# Editing a minibinder against an alkyl hydroperoxide reductase family protein

The target is the alkyl hydroperoxide reductase/thiol specific antioxidant/Mal allergen protein of Salisediminibacterium selenitireducens.

Target sequence: MQTPVVIYFWTSWCPYCQASSQAMEEAHNKYGEDVTFIGVNATASDREQDAVSFIDEHSLSFVNVRDEGGGIAGSYYVPPVPTTVFVDGEGIITHRKTGGITANEIENHVRLLKEG

Starting minibinder: SRELERILERAKARLSRALDEYERNGDDDDEDAAFMSVLSRLMYELRQAEASREEYVRAFEALIEVARERGRDRLVELLERARRAVLARFQ

Predicted starting complex, target first:
Amino acid sequence: MQTPVVIYFWTSWCPYCQASSQAMEEAHNKYGEDVTFIGVNATASDREQDAVSFIDEHSLSFVNVRDEGGGIAGSYYVPPVPTTVFVDGEGIITHRKTGGITANEIENHVRLLKEG
Amino acid sequence: SRELERILERAKARLSRALDEYERNGDDDDEDAAFMSVLSRLMYELRQAEASREEYVRAFEALIEVARERGRDRLVELLERARRAVLARFQ
Repeated sequence: MQTPVVIYFWTSWCPYCQASSQAMEEAHNKYGEDVTFIGVNATASDREQDAVSFIDEHSLSFVNVRDEGGGIAGSYYVPPVPTTVFVDGEGIITHRKTGGITANEIENHVRLLKEG
Repeated sequence: SRELERILERAKARLSRALDEYERNGDDDDEDAAFMSVLSRLMYELRQAEASREEYVRAFEALIEVARERGRDRLVELLERARRAVLARFQ
């Protein structure tokens, strides 16, 4: 059994991503000891310096990786940003949200990941 | 440039097709996903083309024009937010 993971795909230009990233940071601060939060920047459609500036401006503390070739997004069948994928300890996707996500939505699915 | 014009024409066509499908089906969640897919593809193509600030401006103006013509005020607002985010980085 692995630690459950929340995978969050984003870009610096995305109109939903400021609010979604803030919600993700709040969830990371609350549940980060029990659930791993990973941001994935869709770097092929974003400028690297803009992604770095976005992380700094919003004080994002969860781990972020660059998806320069789109391989991570492809592995999770995620074409649009933002998209949030919830993966349980057995590696099964329990939920996928395309579009902006609220703190309440994240919390609901994180609680389900901890129960399963 | 000729490459930019092709990028813009594809983006406008994709947005128009997405809006045509939404008008037939009426599913708001599908509209947001389709819109973000169109925008993501445009941003990818502009990034690969190393588009200038002015070329990003033209691209957003092209999509905003389509959204306005279709009466999609919410999509205009989203496009304007994305434009502001991109242009703020060009200084």

Every structure and every effect on binding described here is a computational prediction, not a measurement.

## Mutant 1

With Met43 to Phe and Ala82 to Phe, predicted binding is much weaker than for the starting design. Binder Met43, on helix 2, lies against target Trp13, while binder Ala82, on helix 4, just grazes Trp13 and Pro15. The mutant cannot be placed reliably on the target, perhaps because the added rings crowd Trp13.

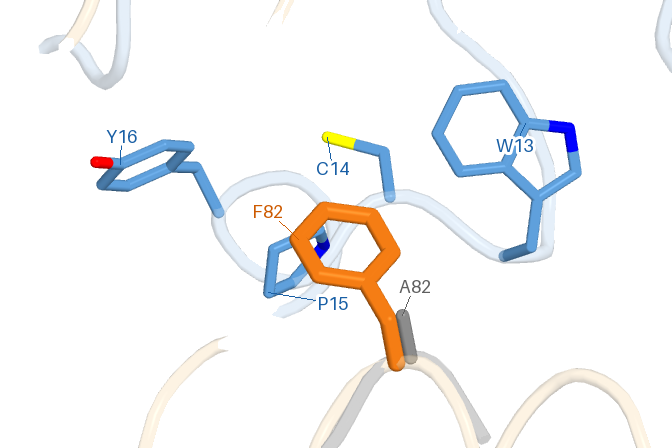
Ala82 to Phe near target Trp13, Pro15 and Tyr16, with the mutant laid onto the earlier pose (old side chain gray, new orange, target residues blue). These views use one predicted model apiece and draw its polar contacts as dashes; a bond that most other predictions lack is treated as absent in the text.

## Mutant 2

When you put Ala33 to Arg, Arg47 to Glu, Leu78 to Phe and Arg81 to Val into the binder, predicted affinity falls sharply. The binder's two original arginines hydrogen-bond to the target backbone, Arg47 at Asp46 and Arg81 at Pro15, and neither replacement side chain can donate such a bond. The other edits add bulk near target Pro80 and Tyr16. No dependable pose emerges to separate these effects.

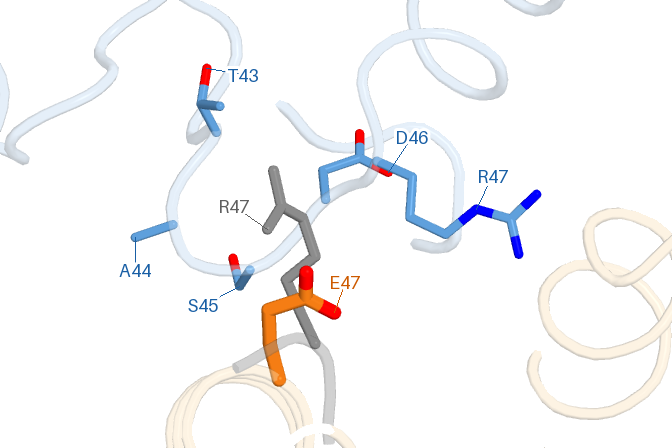
Binder Arg47 to Glu beside the target stretch from Thr43 to Arg47.

## Mutant 3

Between the running best and the mutant with Ser37 to Thr and Arg89 to Trp, the better predicted binder is the mutant, by a wide margin. Binder Arg89 gives up a salt bridge to target Glu57, but the tryptophan packs against target Trp13, Asp46, Arg47 and Asp50, hydrogen-bonding to the last two. Binder Thr37 rests on target Pro80, which serine only brushed.

Nearby, binder Ala33 meets target Thr98, and binder Ser40 gains Pro80 and a hydrogen bond to the Val81 backbone, although binder Phe90 leaves target Arg47. Closer packing on both helices plausibly explains the gain, and both edits are carried forward.

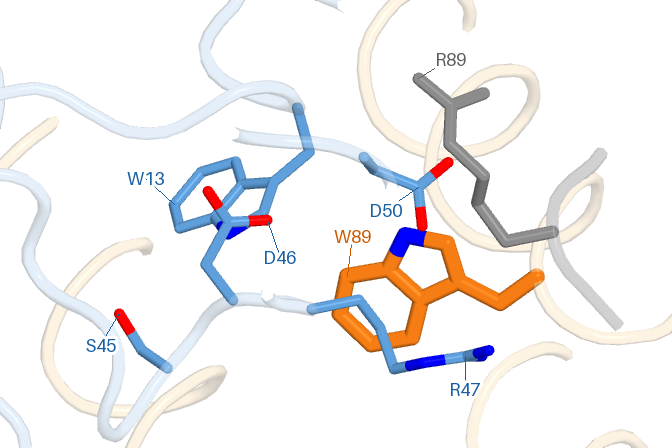
Arg89 to Trp among target Trp13, Asp46, Arg47 and Asp50, with the old binder laid onto the new pose.

## Mutant 4

Phe35 to Tyr with Tyr44 to Phe greatly weakens predicted binding. One edit adds a hydroxyl and the other removes one. Binder position 35 loses its faint touch on target Tyr16, while Phe44 still packs on target Ala44. These small contact changes do not explain so large a drop.

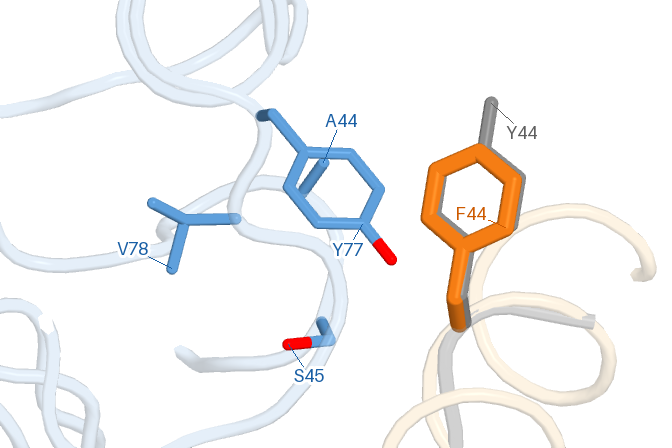
Binder Tyr44 to Phe near target Ala44, Ser45, Tyr77 and Val78.

## Mutant 5

With Met43 to Glu, Arg74 to Lys, Arg81 to Lys and Ala85 to Ile, the modelled binder appears to hold the target far less tightly. Binder Met43 and Ala85 both lie on target Trp13, and the arginines sit by target Tyr16 and Pro15. The mutant has no reliable pose. A carboxylate is probably a poor substitute for methionine against an indole ring, though any of the edits could contribute.

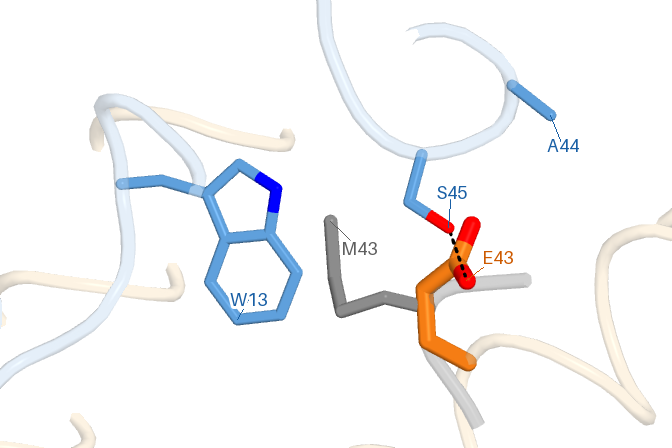
Binder Met43 to Glu beside target Trp13, Ala44 and Ser45.

## Mutant 6

The mutant with Asp32 to Ile and Arg41 to Leu is predicted to bind much less strongly. Binder Ile32 keeps the packing on target Tyr16 but cannot make the aspartate's hydrogen bond to it. Binder position 41 has no stable contact before or after, so the lost polar group at 32 is the likelier cause.

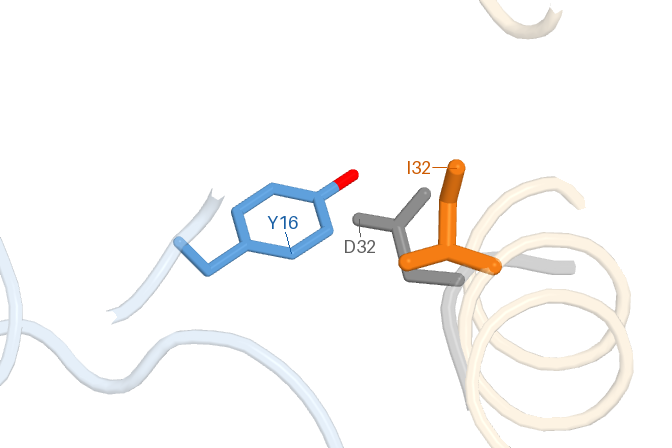
Binder Asp32 to Ile next to target Tyr16.

## Mutant 7

Predicted binding after Ala82 to Asn and Ala85 to Tyr is greatly reduced. Binder Asn82 only grazes target Trp13 and Pro15, as alanine did, and Tyr85 loses the packing on Trp13. Binder Leu78 and Arg81 also lose interactions with Pro15, and Val86 with Trp13, suggesting that helix 4 no longer seats properly.

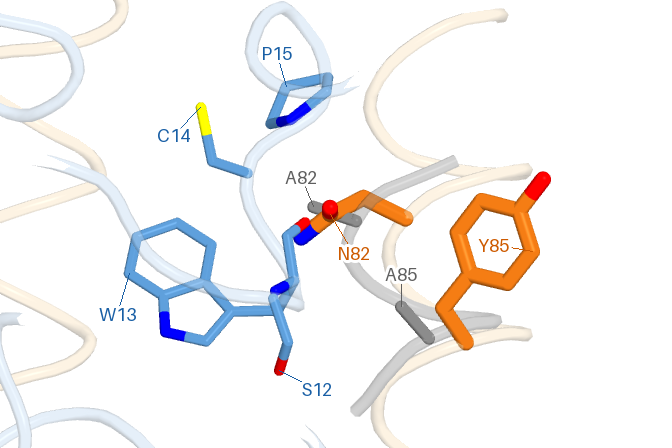
Ala85 to Tyr and Ala82 to Asn beside the target loop from Ser12 to Pro15.

## Mutant 8

When you put Thr37 to Gln and Arg81 to Val into the binder, computed affinity falls, though not drastically. Binder Gln37 still packs on target Pro80. Binder Val81 still meets target Pro15, but loses the backbone hydrogen bond and brings nothing in exchange, which may account for the decline.

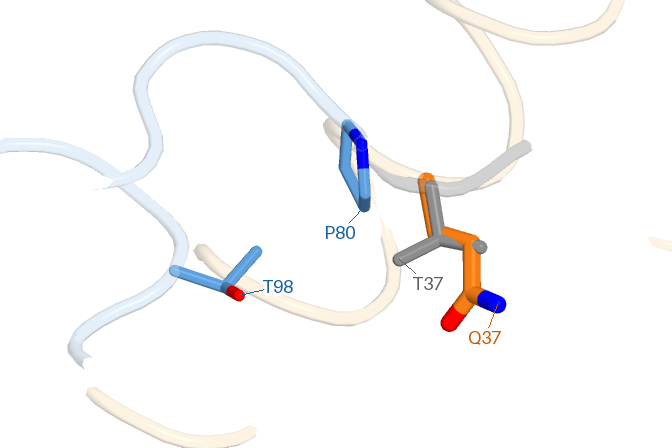
Binder Thr37 to Gln near target Pro80 and Thr98.

## Mutant 9

Set against a mutant with Asp32 to Met, Met36 to Val, Ser40 to Met and Val86 to Met, the running best is by far the better predicted binder. Binder Met36 spans target Pro15, Tyr16, Val81 and Pro82, a reach valine probably cannot match. Methionines at binder 32 and 40 also remove the groups that hydrogen-bond to target Tyr16 and Val81, while the one at 86 adds length beside Trp13. No trustworthy pose results.

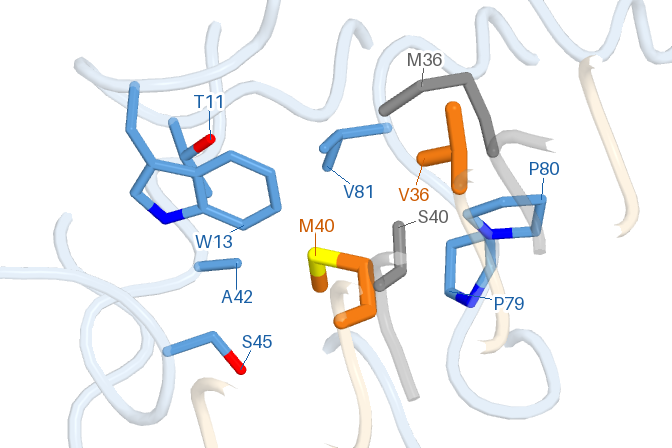
Met36 to Val and Ser40 to Met near target Trp13, Pro80 and Val81.

## Mutant 10

Leu39 to Ile with Tyr44 to His sharply weakens modelled binding. Binder Ile39 keeps the contact with target Trp13, but His44 only skims target Ala44 and Ser45, where tyrosine packed on Ala44. The smaller ring may fall short, although isoleucine's branching could also suit the helix less well.

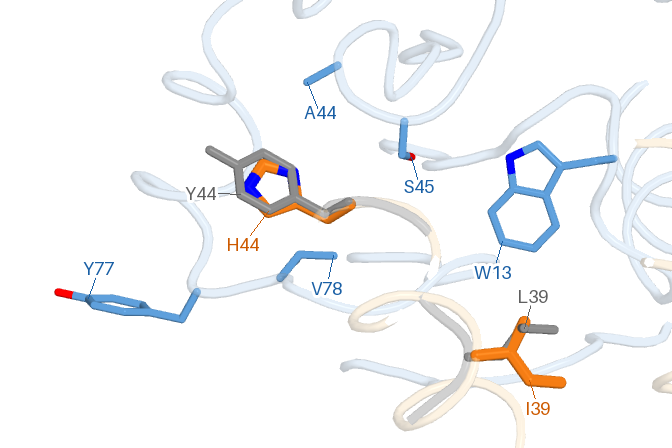
Binder Tyr44 to His and Leu39 to Ile near target Trp13, Ala44 and Ser45.

## Mutant 11

With Arg41 to Tyr, Tyr44 to Arg, Arg47 to Lys and Arg81 to Gln, the binder is predicted to bind far less tightly. Binder Tyr41 picks up target Pro79, and Lys47 hydrogen-bonds to the target backbone at Thr43 and Asp46. However, binder Arg44 hardly reaches target Ala44, and Gln81 loses the hydrogen bond and most of the contact with target Pro15. Those losses seem to outweigh the gains.

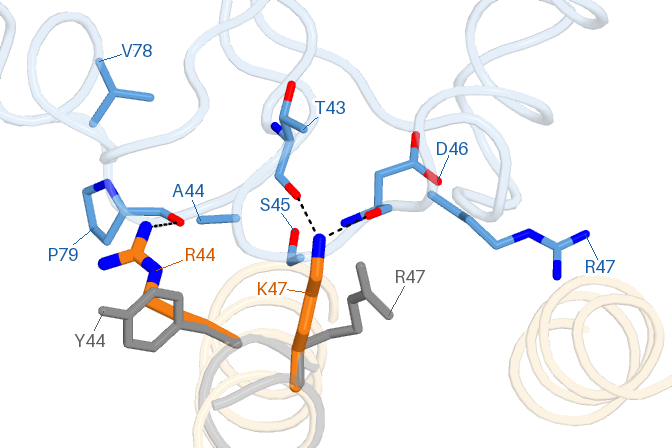
Binder Arg47 to Lys and Tyr44 to Arg beside target Thr43 to Arg47, Val78 and Pro79.

## Mutant 12

The mutant with Phe35 to Ile, Met36 to Phe, Ser40 to Asp and Tyr44 to Pro is expected to bind much less strongly. All the edits lie on helix 2, and the complex has no convincing pose. Proline probably disrupts the helix, a rigid ring may not fit where Met36 lay, and Asp40 brings a charge toward target Pro80 and Val81.

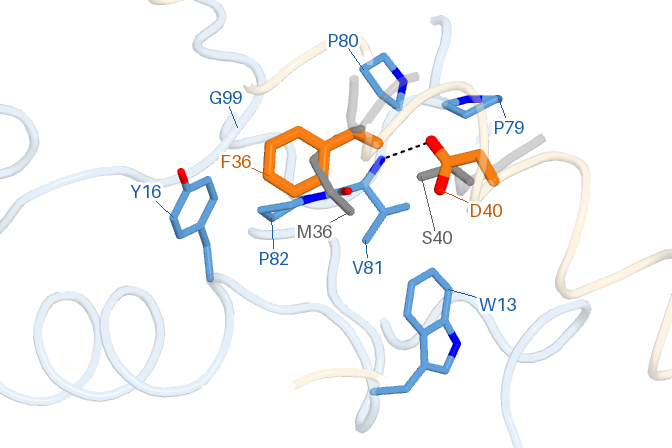
Met36 to Phe and Ser40 to Asp near target Trp13, Tyr16 and Pro79 to Pro82.

## Mutant 13

After Asp32 to Leu and Ala82 to Val, predicted binding drops steeply. Binder Leu32 packs on target Tyr16 without a hydrogen bond, as isoleucine did. Binder Val82 now packs on target Trp13 and Pro15, but that extra contact either fails to compensate or itself crowds the loop.

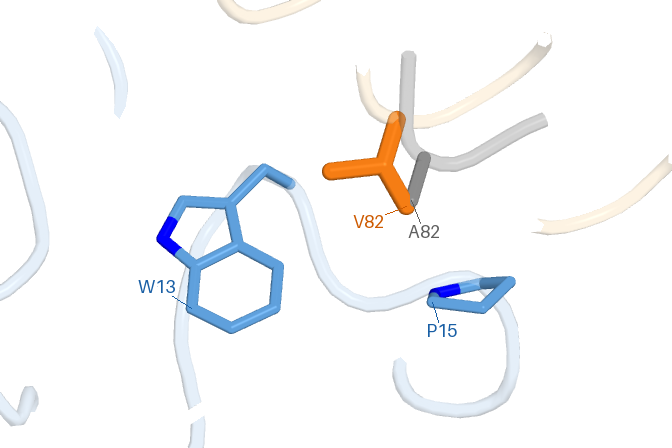
Ala82 to Val against target Trp13 and Pro15.

## Mutant 14

When you put Asp32 to Asn, Leu39 to Met, Met43 to Phe and Tyr44 to Val into the binder, predicted affinity falls a long way. The edits neutralize the partner of target Tyr16, reshape two side chains on target Trp13 and remove the ring against target Ala44. Without a reliable pose, none can be singled out.

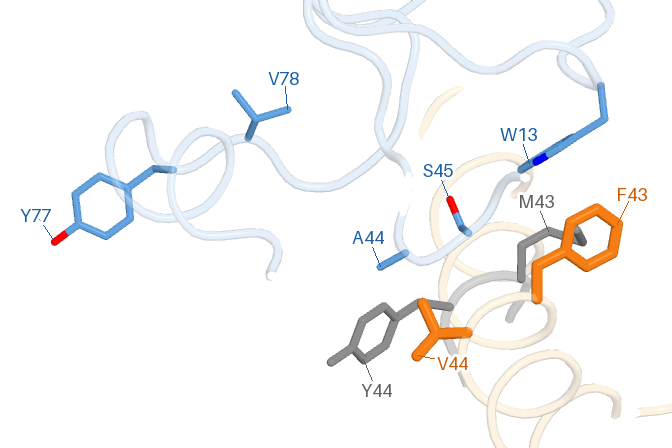
Binder Met43 to Phe and Tyr44 to Val near target Trp13, Ala44 and Val78.

## Mutant 15

Of the running best and the mutant with Tyr44 to Asn and Val86 to Ile, the predictions strongly prefer the running best. Binder Ile86 keeps the packing on target Trp13, while Asn44 leaves target Ala44 for Val78. Losing the tyrosine again seems the likelier explanation.

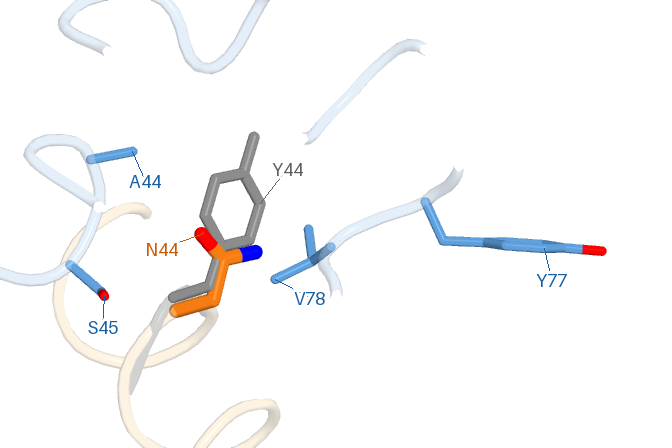
Binder Tyr44 to Asn near target Ala44, Ser45, Tyr77 and Val78.

## Mutant 16

Arg74 to Asp with Glu77 to Arg leaves predicted binding essentially unchanged. Binder Arg74 only brushed target Tyr16, and neither new residue holds a contact, which may be why both charge reversals are tolerated. Binder Trp89 loses its hydrogen bond to target Asp50 at no evident net cost. The running best stays as it is.

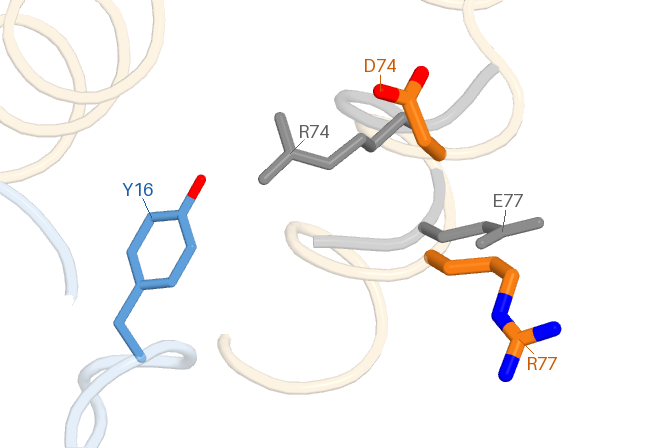
Binder Arg74 to Asp and Glu77 to Arg, shown with target Tyr16.

## Mutant 17

With Asp32 to Glu, Arg81 to Phe, Ala82 to Ser and Ala85 to Lys, the binder is predicted to bind more tightly. Binder Glu32 stays against target Tyr16, while its longer side chain hydrogen-bonds to the target Gly100 backbone instead. Binder Phe81 gives up the hydrogen bond to target Pro15 but packs on both Pro15 and Gln18, so that bond is apparently replaceable.

Binder Ser82 adds a hydrogen bond to the target Trp13 backbone with little extra bulk, Lys85 keeps the packing on Trp13, and Met36 gains target Cys14. The credit cannot be divided, and all four edits are carried forward.

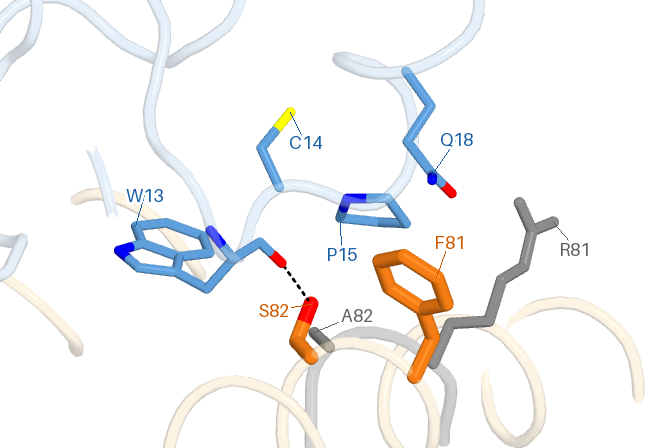
Arg81 to Phe and Ala82 to Ser against target Trp13, Cys14, Pro15 and Gln18.

## Mutant 18

The mutant with Met43 to Asn, Tyr44 to Ala, Arg47 to His and Gln48 to Met is expected to bind far less strongly. In the running best, binder Tyr44 covers target Ala44, Tyr76 and Val78, whereas alanine only grazes Ser45. Binder Asn43 still meets target Trp13, His47 shifts its backbone hydrogen bond from target Asp46 to Ala44, and Met48 loses the glutamine's bond to Ala44. This end of helix 2 probably loses too much of its hold.

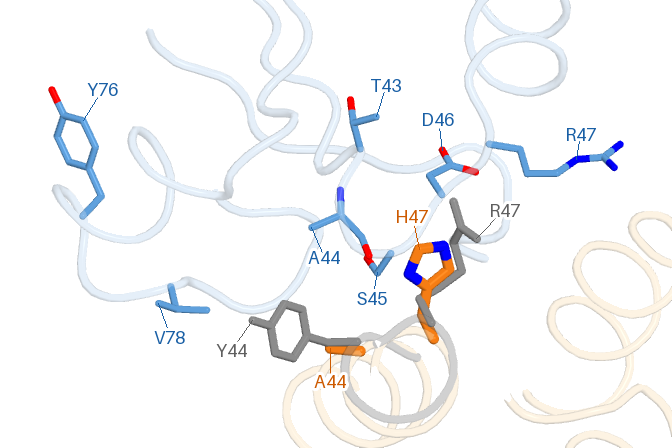
Binder Arg47 to His and Tyr44 to Ala near target Thr43 to Arg47, Tyr76 and Val78.

## Mutant 19

After Asp30 to Glu and Leu78 to Ala, predicted binding improves. Binder position 30 has no stable contact either way. Binder Ala78 keeps target Pro15 but releases Tyr16, on which binder Phe35 now packs. Target Cys14 trades binder Met36 for Phe81. Trimming the leucine may let the two rings settle closer, though that edit is not tested alone. Both edits are kept.

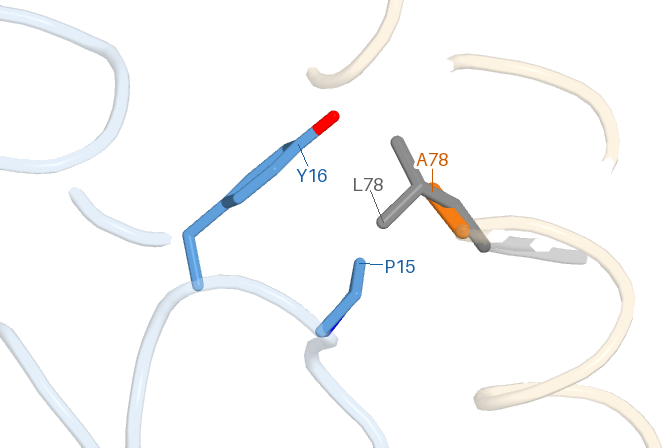
Leu78 to Ala beside target Pro15 and Tyr16.

## The best design

Mutant 19 is the overall best, with a confidently modelled interface and far stronger predicted binding than the start. It carries Asp30 to Glu, Asp32 to Glu, Ser37 to Thr, Leu78 to Ala, Arg81 to Phe, Ala82 to Ser, Ala85 to Lys and Arg89 to Trp.

Final sequence: SRELERILERAKARLSRALDEYERNGDDDEEEAAFMTVLSRLMYELRQAEASREEYVRAFEALIEVARERGRDRLVEALEFSRRKVLAWFQ

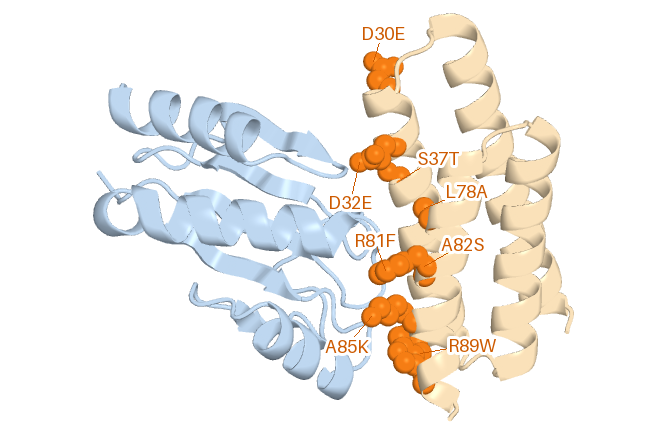
The whole final complex, with the target pale blue, the binder pale orange and the side chains that differ from the start as orange spheres.

## What this target wants

The predictions favor enclosing the target's Trp13 to Tyr16 segment between helices 2 and 4. Binder Leu39, Met43, Lys85, Val86 and Trp89 offer Trp13 their nonpolar surfaces, and Trp89 also reaches target Asp46, Arg47 and Asp50. Around target Pro15, the preferred binder combination is an aromatic ring at 81, a small residue at 78 and a small hydrogen-bonding one at 82.

Along helix 2, the predictions favor an acid at 32 and Phe35 beside target Tyr16, a flexible Met36 bridging to target Val81 and Pro82, and compact Thr37 and Ser40 against target Pro80. Binder Tyr44 and Arg47 hold the target loop from Ala44 to Asp46.

They argue against hydrophobic residues at binder 32, anything bulkier than serine at 82, and replacing Met36, Ser40, Met43, Tyr44 or Arg47. Every mutant that changes Tyr44 fares much worse in prediction, even with phenylalanine. Since edits always come in groups, these are recurring patterns, and no single substitution's effect is established.